Biochemist: What is the starting design, and how does it sit?

Structural biologist: It is an antibody Fv against acetyl-CoA carboxylase from Fructilactobacillus fructivorans. All structures and binding effects here are model predictions, and experiments might show something different.

Biochemist: The target sequence is: MEAIPMNSDVTLAGNEILANIDHLFLRVPRTRYWMMIVNNVFDYEYDWFLSSKKKYQQERSQPLYVISNYDLEFLEAIVNYVGKRNLLTTYYRNFGNLVWPTAQRKIQS

The starting Fv is: VH: EVQLVESGGGLVQPGGSLRLSCAASGFTISDYRMHWVRQAPGKGLEWVAATKPKFGHTTYADSVKGRFTISADTSKNTAYLQMNSLRAEDTAVYYCARESYSSQRGLGYWGQGTLVTVSS VL: DIQMTQSPSSLSASVGDRVTITCRASQSVYLILAWYQQKPGKAPKLLIYSAFSLQSGVPSRFSGSRSGTDFTLTISSLQPEDFATYYCQQSYRKPTFGQGTKVEIK

Backbone model:
């Protein structure tokens, strides 16, 4: 399958996600940080979070971005764009057995 | 070019009904969350309703819930606001607006507005 | 619903002045806050989204800032065309607007 061409909506969304990480990612010592993407089947959107956990404390999640275009191919393009420009590990919630349309791999939670 | 053109405003008696239309061009309405926002004369902005036309998902302000119905016809690239049981406090200019995910739910595109007057 | 409290309700300033408008959310809205400009007889125009981000085509004299639930719109050097009413809007939950700030140029 041919790779999806990068378009202006993908780069705009990706750059905004990266900017929001810069505003919210405090890099507090002894704290683990990651991204969490939730498949919101009730609002038909993909919700991105900056999640963190300090030892002996509850996990925290802060909204980063909402992808209103509920298209898995569009999500895949943004995930790839952000992943090339950020080192945070990304986890996925509520994707079940869904497969990335371009990569043809199961979306791992 | 993105354009939104509202129509259907006018004078209506209390308890009456009116249907507003928002004809969209330059984009496919099913790809975006669409909003209605109103502004009473001399007053501020008040959000009214939103829909994701592709999915039929709708949300409403408490002030209009149960009286107004937002909808869309994707084949006509048009959103609608059905307003029932109208009250004097519903008098306003009604704007159609498009959300952009690059603007994080900001309303980047607006129509010119259509005036609804609810009066005896 | 999340209430947005905007201040001042109006102000007068001269061309070239720095103008600051403040908006406070009744609870956290994170970065999901926008600023709009509205001139008489016209639809609102998006200026700032995500608290900090300048909408395409908006002059760089406009900027946004945030401290917790307090948000600020700044016009660094007021121009004659900036006569307008300004609104903040949160959209973390059901969208709500501030009451507006009318900016009059002396």
């Amino acid at each position: 399958m041919e790779a999806i061409p990068m378009n202006s909506d993908v780069t705009l969304a990706g750059n905004e996600i990266l900017a929001n990480i810069d505003h919210l990612f405090l890099r507090v010592p002894r704290t683990r940080y990651w991204m969490m993407i939730v498949n919101n089947v009730f609002d038909y959107e993909y919700d991105w979070f900056l999640s963190s956990k300090k030892k002996y404390q509850q996990e925290r999640s802060q909204p980063l971005y909402v992808i209103s275009n509920y298209d898995l191919e569009f999500l895949e393009a943004i995930v790839n764009y952000v992943g090339k420009r950020n080192l945070l590990t990304t986890y996925y919630r509520n994707f079940g057995n869904l497969v990335w349309p371009t990569a043809q791999r199961k979306i791992q939670s | 070019e993105v354009q939104l053109v509202e129509s259907g405003g006018g004078l209506v008696q209390p308890g009456g009904s009116l249907r507003l239309s928002c004809a969209a061009s330059g984009f496919t309405i099913s790809d975006y969350r669409m909003h209605w926002v109103r502004q009473a004369p001399g007053k501020g902005l008040e959000w009214v309703a939103a829909t994701k036309p592709k999915f039929g998902h709708t949300t409403y302000a408490d002030s209009v819930k149960g009286r107004f119905t937002i909808s869309a016809d994707t084949s006509k690239n048009t959103a609608y606001l059905q307003m029932n049981s109208l009250r004097a406090e519903d008098t306003a200019v009604y704007y159609c607006a498009r959300e952009s995910y690059s603007s994080q739910r900001g309303l980047g595109y607006w129509g010119q507005g259509t005036l609804v007057t609810v009066s005896s | 619903d999340i209430q947005m409290t905007q201040s001042p309700s109006s102000l007068s300033a001269s061309v070239g002045d720095r103008v600051t408008i403040t908006c406070r959310a009744s609870q956290s809205v994170y970065l999901i806050l926008a600023w709009y400009q509205q001139k008489p007889g016209k639809a609102p125009k998006l200026l700032i989204y995500s608290a900090f981000s300048l909408q395409s085509g908006v002059p760089s004299r406009f900027s946004g800032s945030r401290s917790g639930t307090d948000f600020t719109l700044t016009i660094s050097s007021l121009q004659p065309e900036d006569f307008a009413t300004y609104y903040c809007q949160q959209s973390y939950r059901k969208p709500t607007f501030g009451q507006g700030t009318k900016v009059e140029i002396k």

Structural biologist: Numbering is sequential along each chain; H: and L: mark the antibody's heavy and light chains, and target residues have no prefix. CDR-H3 lies between the target strand around Tyr65 and the helix bearing Asp9 and Leu12. CDR-H2 covers Tyr44 and Tyr70, while H:Arg33 and H:Arg105 pair with Glu45. The light chain meets Pro63 and the helical residues Glu16, Asn20, His23 and Leu24.

Biochemist: What happens with L:Tyr30 to Arg and L:Phe52 to Trp?

Structural biologist: Predicted binding is weaker. In the parent, the best design so far, L:Tyr30 rests against Gln62 and Pro63, and L:Phe52 against His23. The variant's placement is too uncertain to interpret, so the loss is unexplained.

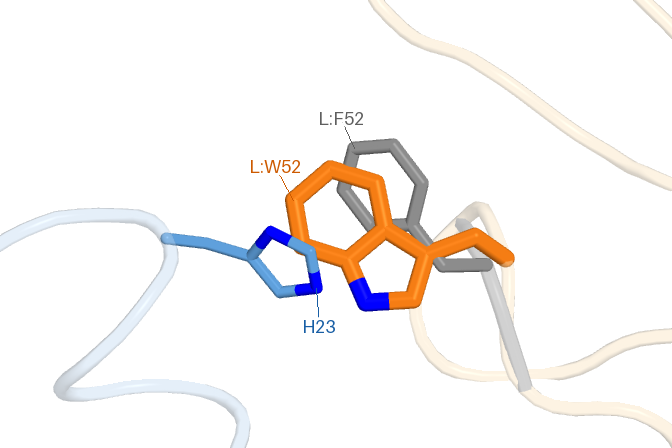
L:Phe52 to Trp near His23, overlaid on the parent's pose, with the old side chain gray, the new one orange and target residues blue. The close-ups each come from a single predicted structure, whose polar contacts are dashed; some don't hold up in repeat predictions, and the text doesn't count them.

Biochemist: And L:Tyr49 to Lys?

Structural biologist: This replacement is predicted to stabilize the complex and becomes the parent. The framework tyrosine lay against Glu16; lysine forms a salt bridge with it, a plausible source of the gain. H:Tyr101 also shifts from Asn69 and Phe74 toward Leu12, Ala13 and Glu16.

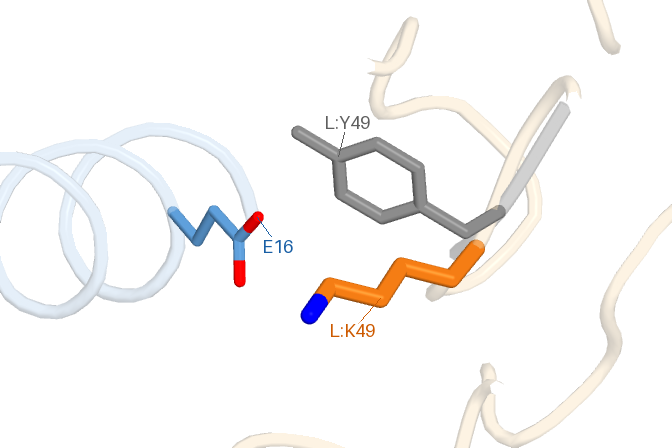
L:Tyr49 to Lys beside Glu16.

Biochemist: What about H:Asp31 to Asn, H:Tyr101 to Phe, L:Lys49 to Asn and L:Phe52 to Leu?

Structural biologist: They give weaker predicted binding. L:Asn49 loses the salt bridge, and H:Phe101, lacking a hydroxyl, loses its hydrogen bond to Glu16 and settles against Asp9, Asn69 and Phe74. H:Asn31 stays peripheral and L:Leu52 still meets His23, so I suspect the two lost bonds.

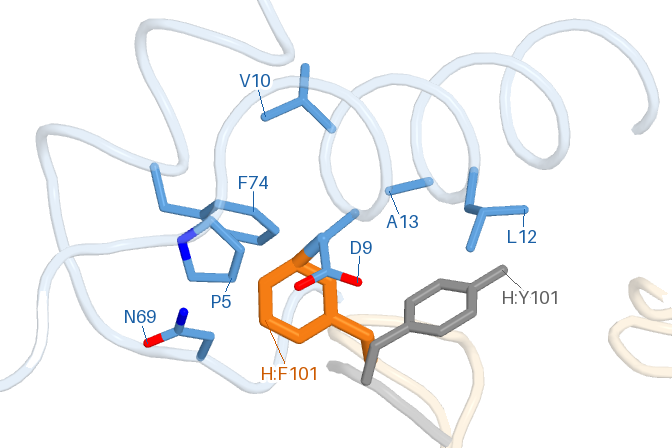
H:Tyr101 to Phe among Asp9, Leu12, Ala13, Asn69 and Phe74.

Biochemist: How do H:Phe55 to Leu and H:Ser102 to Asn fare?

Structural biologist: Predicted binding is much weaker. H:Leu55 keeps Tyr44 but trades Tyr70 for Phe42. H:Ser102 had a backbone hydrogen bond with Ser68 and lay against Asn69 and Phe74; asparagine moves to Ala13 and Tyr65. Its extra bulk may rearrange CDR-H3, though either replacement could be costly.

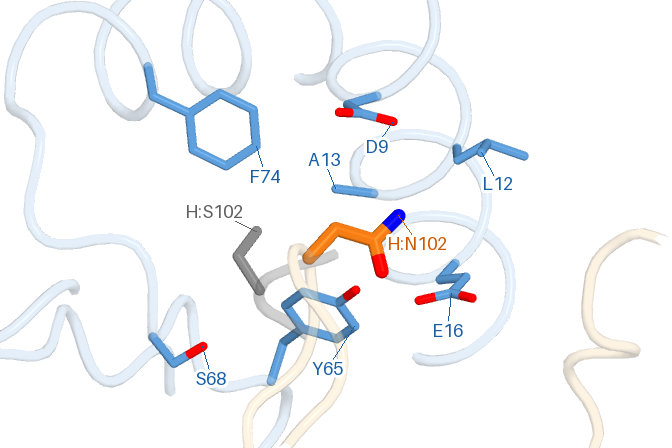
H:Ser102 to Asn with Ala13, Tyr65, Ser68 and Phe74.

Biochemist: And H:Tyr32 to Met with H:Arg105 to Ser?

Structural biologist: Predicted binding is essentially unchanged, and the parent stays. Position H:32 loses only a glancing contact with Asp9. H:Ser105 gives up the Glu45 salt bridge but hydrogen-bonds to Glu16, and new bonds from H:Tyr101 and H:Ser102 may help compensate.

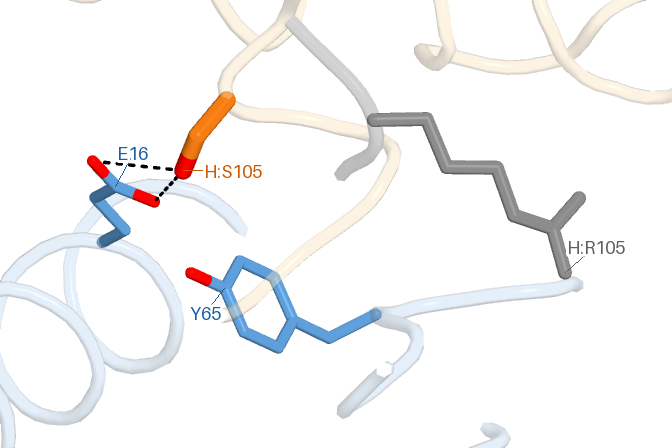
H:Arg105 to Ser near Glu16 and Tyr65, with the parent overlaid on the new pose.

Biochemist: What does H:Phe55 to Leu do alongside L:Lys49 to Asn?

Structural biologist: The pair is predicted to destabilize the complex. Leucine still reaches Tyr44 and Tyr70, but offers them no aromatic face. The short, neutral asparagine only grazes Glu16, where lysine paired with it. Either could matter.

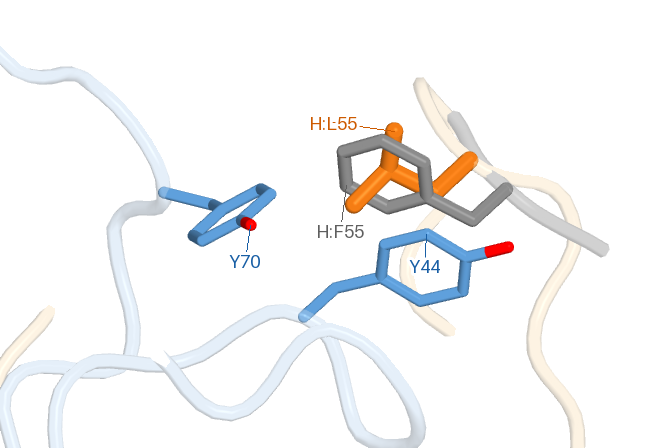
H:Phe55 to Leu beside Tyr44 and Tyr70.

Biochemist: And H:Arg33 to Trp with H:Phe55 to Leu?

Structural biologist: Binding is predicted to weaken. Tryptophan cannot replace the salt bridge to Glu45 and merely brushes Asp43 and Ser68, while leucine loses Tyr70. All three variants with H:Leu55 fare worse, suggesting a preference for a ring, although that replacement never appears alone.

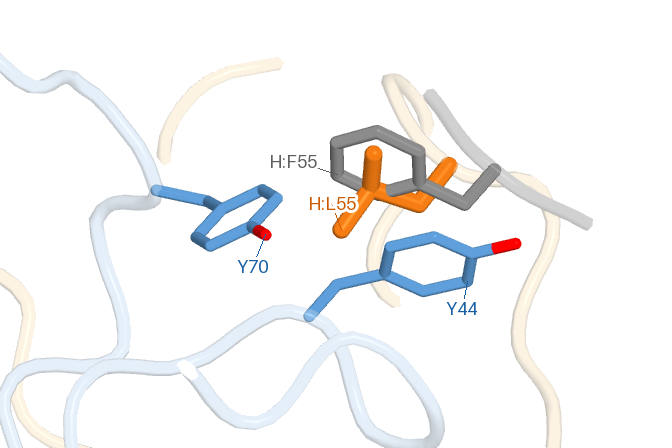
H:Phe55 to Leu with Tyr44 and Tyr70.

Biochemist: What comes of H:Asp31 to Ser and H:Gln104 to Tyr?

Structural biologist: Predicted binding is stronger, and both enter the parent. Glutamine touched Tyr65 and hydrogen-bonded to the Leu64 backbone. Tyrosine spreads across Leu64, Tyr65 and Val66 and bonds to the Tyr65 backbone. Since H:31 only skims Asn69 either way, the broader packing is the likelier cause. The gain comes despite H:Arg105 leaving Glu45.

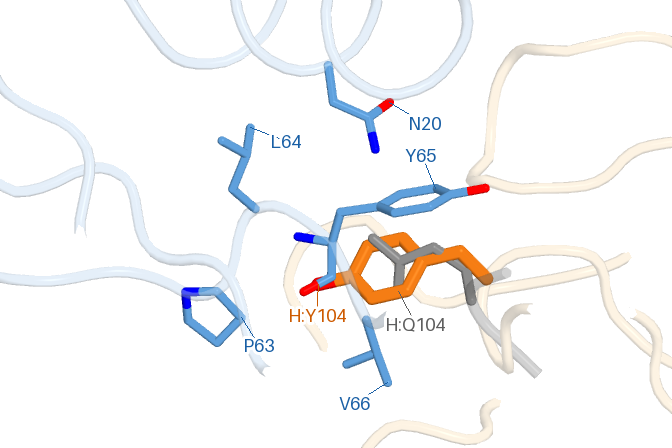
H:Gln104 to Tyr beside Leu64, Tyr65 and Val66.

Biochemist: How about H:Ser103 to Gly, L:Tyr30 to Arg, L:Leu31 to Lys and L:Ser50 to Tyr?

Structural biologist: These are predicted to destabilize the complex greatly. L:Arg30 lets go of Gln62 and Pro63, and L:Lys31 of Asn20 and Leu24; flexible, charged side chains probably suit these partly nonpolar surfaces poorly. H:Gly103 switches its backbone bond from Ser68 to Val66, and position L:50 swaps a faint contact with Asn20 for one with Pro63.

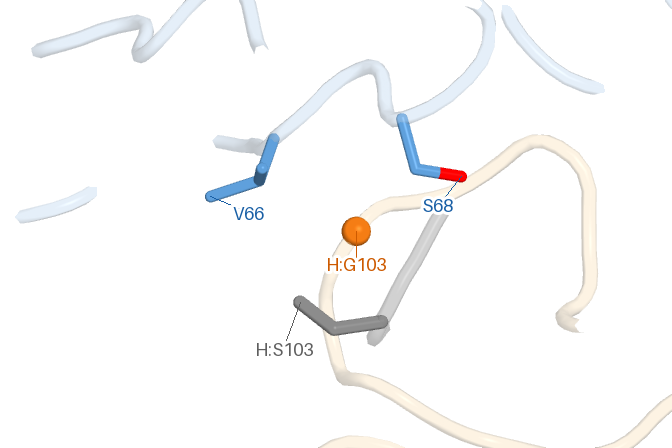
H:Ser103 to Gly near Val66 and Ser68.

Biochemist: And H:Ser31 to Thr alone?

Structural biologist: It makes no real difference to predicted binding, so serine stays. Both barely reach Asn69, and threonine also brushes Ser68. H:Lys52 loses contacts with Asp43 and Ser68 at no evident cost.

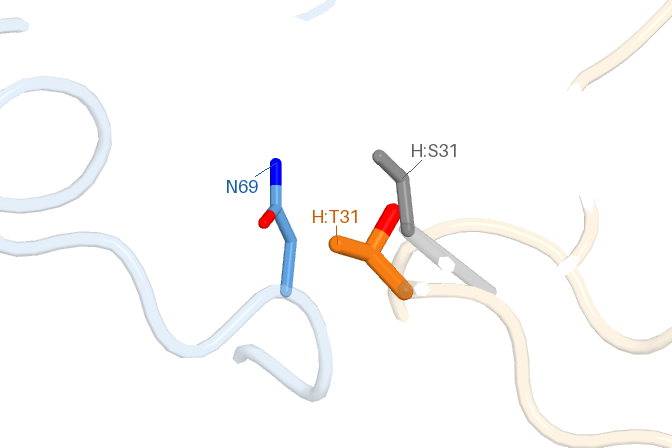
H:Ser31 to Thr near Asn69.

Biochemist: What about H:Phe55 to Tyr, H:Gly108 to Ala, L:Ile32 to Met and L:Lys49 to Tyr?

Structural biologist: Together they are predicted to stabilize the complex, and all four carry forward. In this parent L:Lys49 has only slight contact with Glu16, whereas the restored tyrosine lies against it and donates a hydrogen bond. The better residue there may therefore depend on its surroundings. H:Tyr55 keeps Tyr44 and Tyr70, and H:108 and L:32 make no lasting target contact before or after. No single replacement can take the credit.

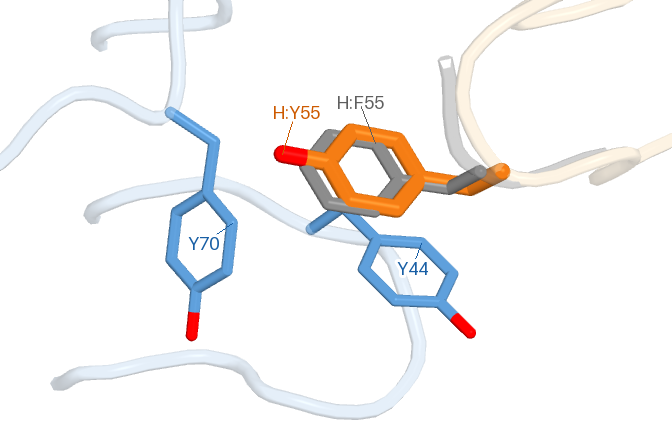
H:Phe55 to Tyr beside Tyr44 and Tyr70.

Biochemist: What does H:Tyr104 to Phe do?

Structural biologist: Predicted binding holds level, and the parent is kept. Phenylalanine covers the same Leu64, Tyr65 and Val66, plus Pro63. The ring, rather than the hydroxyl, seems to do the work.

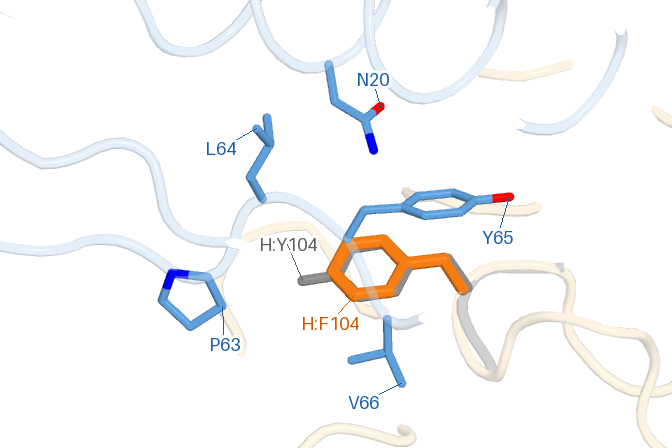
H:Tyr104 to Phe along Pro63, Leu64, Tyr65 and Val66.

Biochemist: And H:Tyr55 to His, H:Ser100 to Gly, L:Tyr49 to Trp and L:Tyr92 to Gly?

Structural biologist: This trial yields weaker predicted binding. L:Trp49 still lies against Glu16 but makes no hydrogen bond, and L:Gly92 has no side chain to cover Pro63. Those are the likelier costs, since H:His55 retains both target tyrosines and H:100 remains marginal at Ser68.

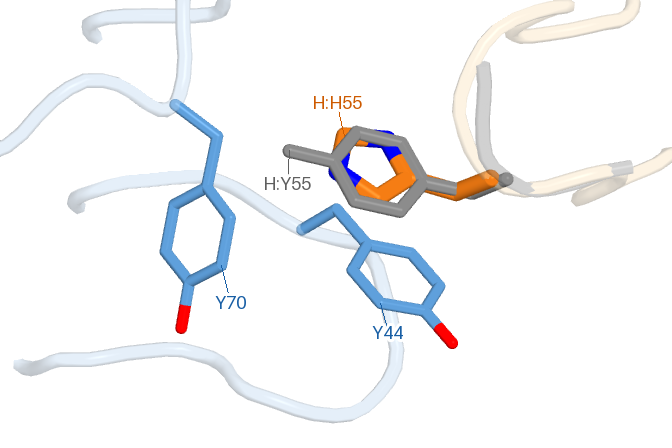
H:Tyr55 to His beside Tyr44 and Tyr70.

Biochemist: How do H:Tyr55 to Phe, H:Gly56 to Ser, H:His57 to Ser and H:Tyr104 to Arg fare?

Structural biologist: The complex is predicted to be far less stable. H:Arg104 keeps Tyr65 and Val66 but loses Leu64, and puts a charge on a hydrophobic patch. H:Ser57 keeps Tyr44 but drops histidine's hydrogen bond to Asp43. Both may contribute. H:Phe55 packs as tyrosine did, and H:56 stays clear of the target.

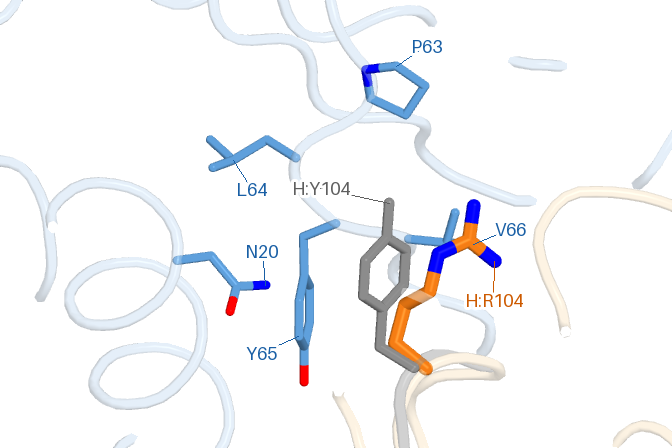
H:Tyr104 to Arg near Leu64, Tyr65 and Val66.

Biochemist: And H:Tyr104 to His with H:Arg105 to Thr?

Structural biologist: Predicted binding falls sharply. The smaller, more polar histidine still meets Tyr65 and Val66, but exchanges packing on Leu64 for a hydrogen bond to its backbone. H:Arg105 forms a salt bridge with Glu16 in this parent, and threonine only grazes Glu16 and Tyr65. Serine was tolerated there earlier, but it hydrogen-bonded to Glu16.

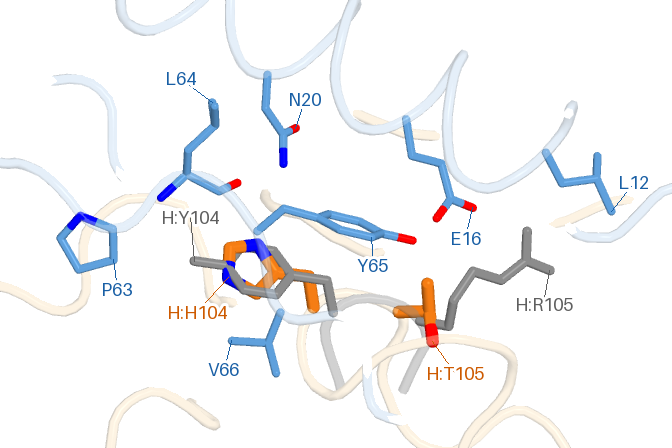
H:Tyr104 to His and H:Arg105 to Thr with Glu16, Leu64, Tyr65 and Val66.

Biochemist: Which design is best overall?

Structural biologist: The one carrying H:Ser31, H:Tyr55, H:Tyr104, H:Ala108 and L:Met32, with L:Tyr49 restored. Its predicted binding is much stronger than the starting design's, and its interface is modelled with confidence.

Its sequence is: VH: EVQLVESGGGLVQPGGSLRLSCAASGFTISSYRMHWVRQAPGKGLEWVAATKPKYGHTTYADSVKGRFTISADTSKNTAYLQMNSLRAEDTAVYYCARESYSSYRGLAYWGQGTLVTVSS VL: DIQMTQSPSSLSASVGDRVTITCRASQSVYLMLAWYQQKPGKAPKLLIYSAFSLQSGVPSRFSGSRSGTDFTLTISSLQPEDFATYYCQQSYRKPTFGQGTKVEIK

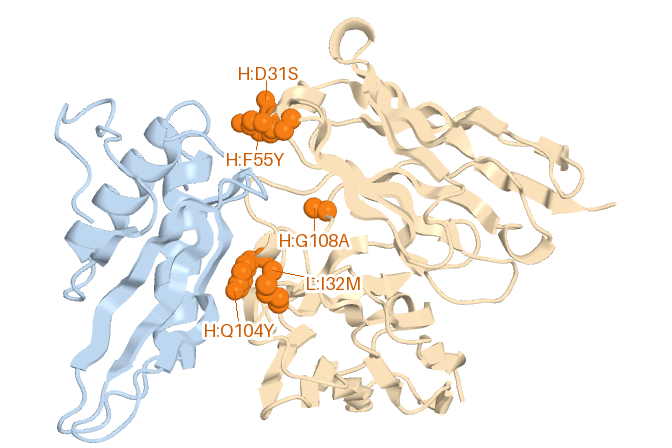
The final complex, with the target pale blue, the binder pale orange and side chains that differ from the start as orange spheres.

Biochemist: So what does this target want from a binder?

Structural biologist: The predictions favor aromatic packing with well-placed polar partners. They favor Tyr or Phe at H:104 over Leu64 to Val66, and an aromatic ring at H:55 against Tyr44 and Tyr70. Glu16 is best served by hydrogen-bond donors or positive charges, here H:Tyr101, H:Arg105 and L:Tyr49. The favored design also keeps H:Arg33 at Glu45, H:His57 at Asp43, small serines at H:102 and H:103 along the strand, L:Tyr30 and L:Tyr92 on Pro63, and L:Leu31 on Leu24. Position H:31 accepts Ser or Thr.

The predictions disfavor Arg or His at H:104, Leu at H:55, positive charges at L:30 and L:31, and giving up bonds to Glu16 without compensation. Those warnings come from combined replacements, so each is an inference.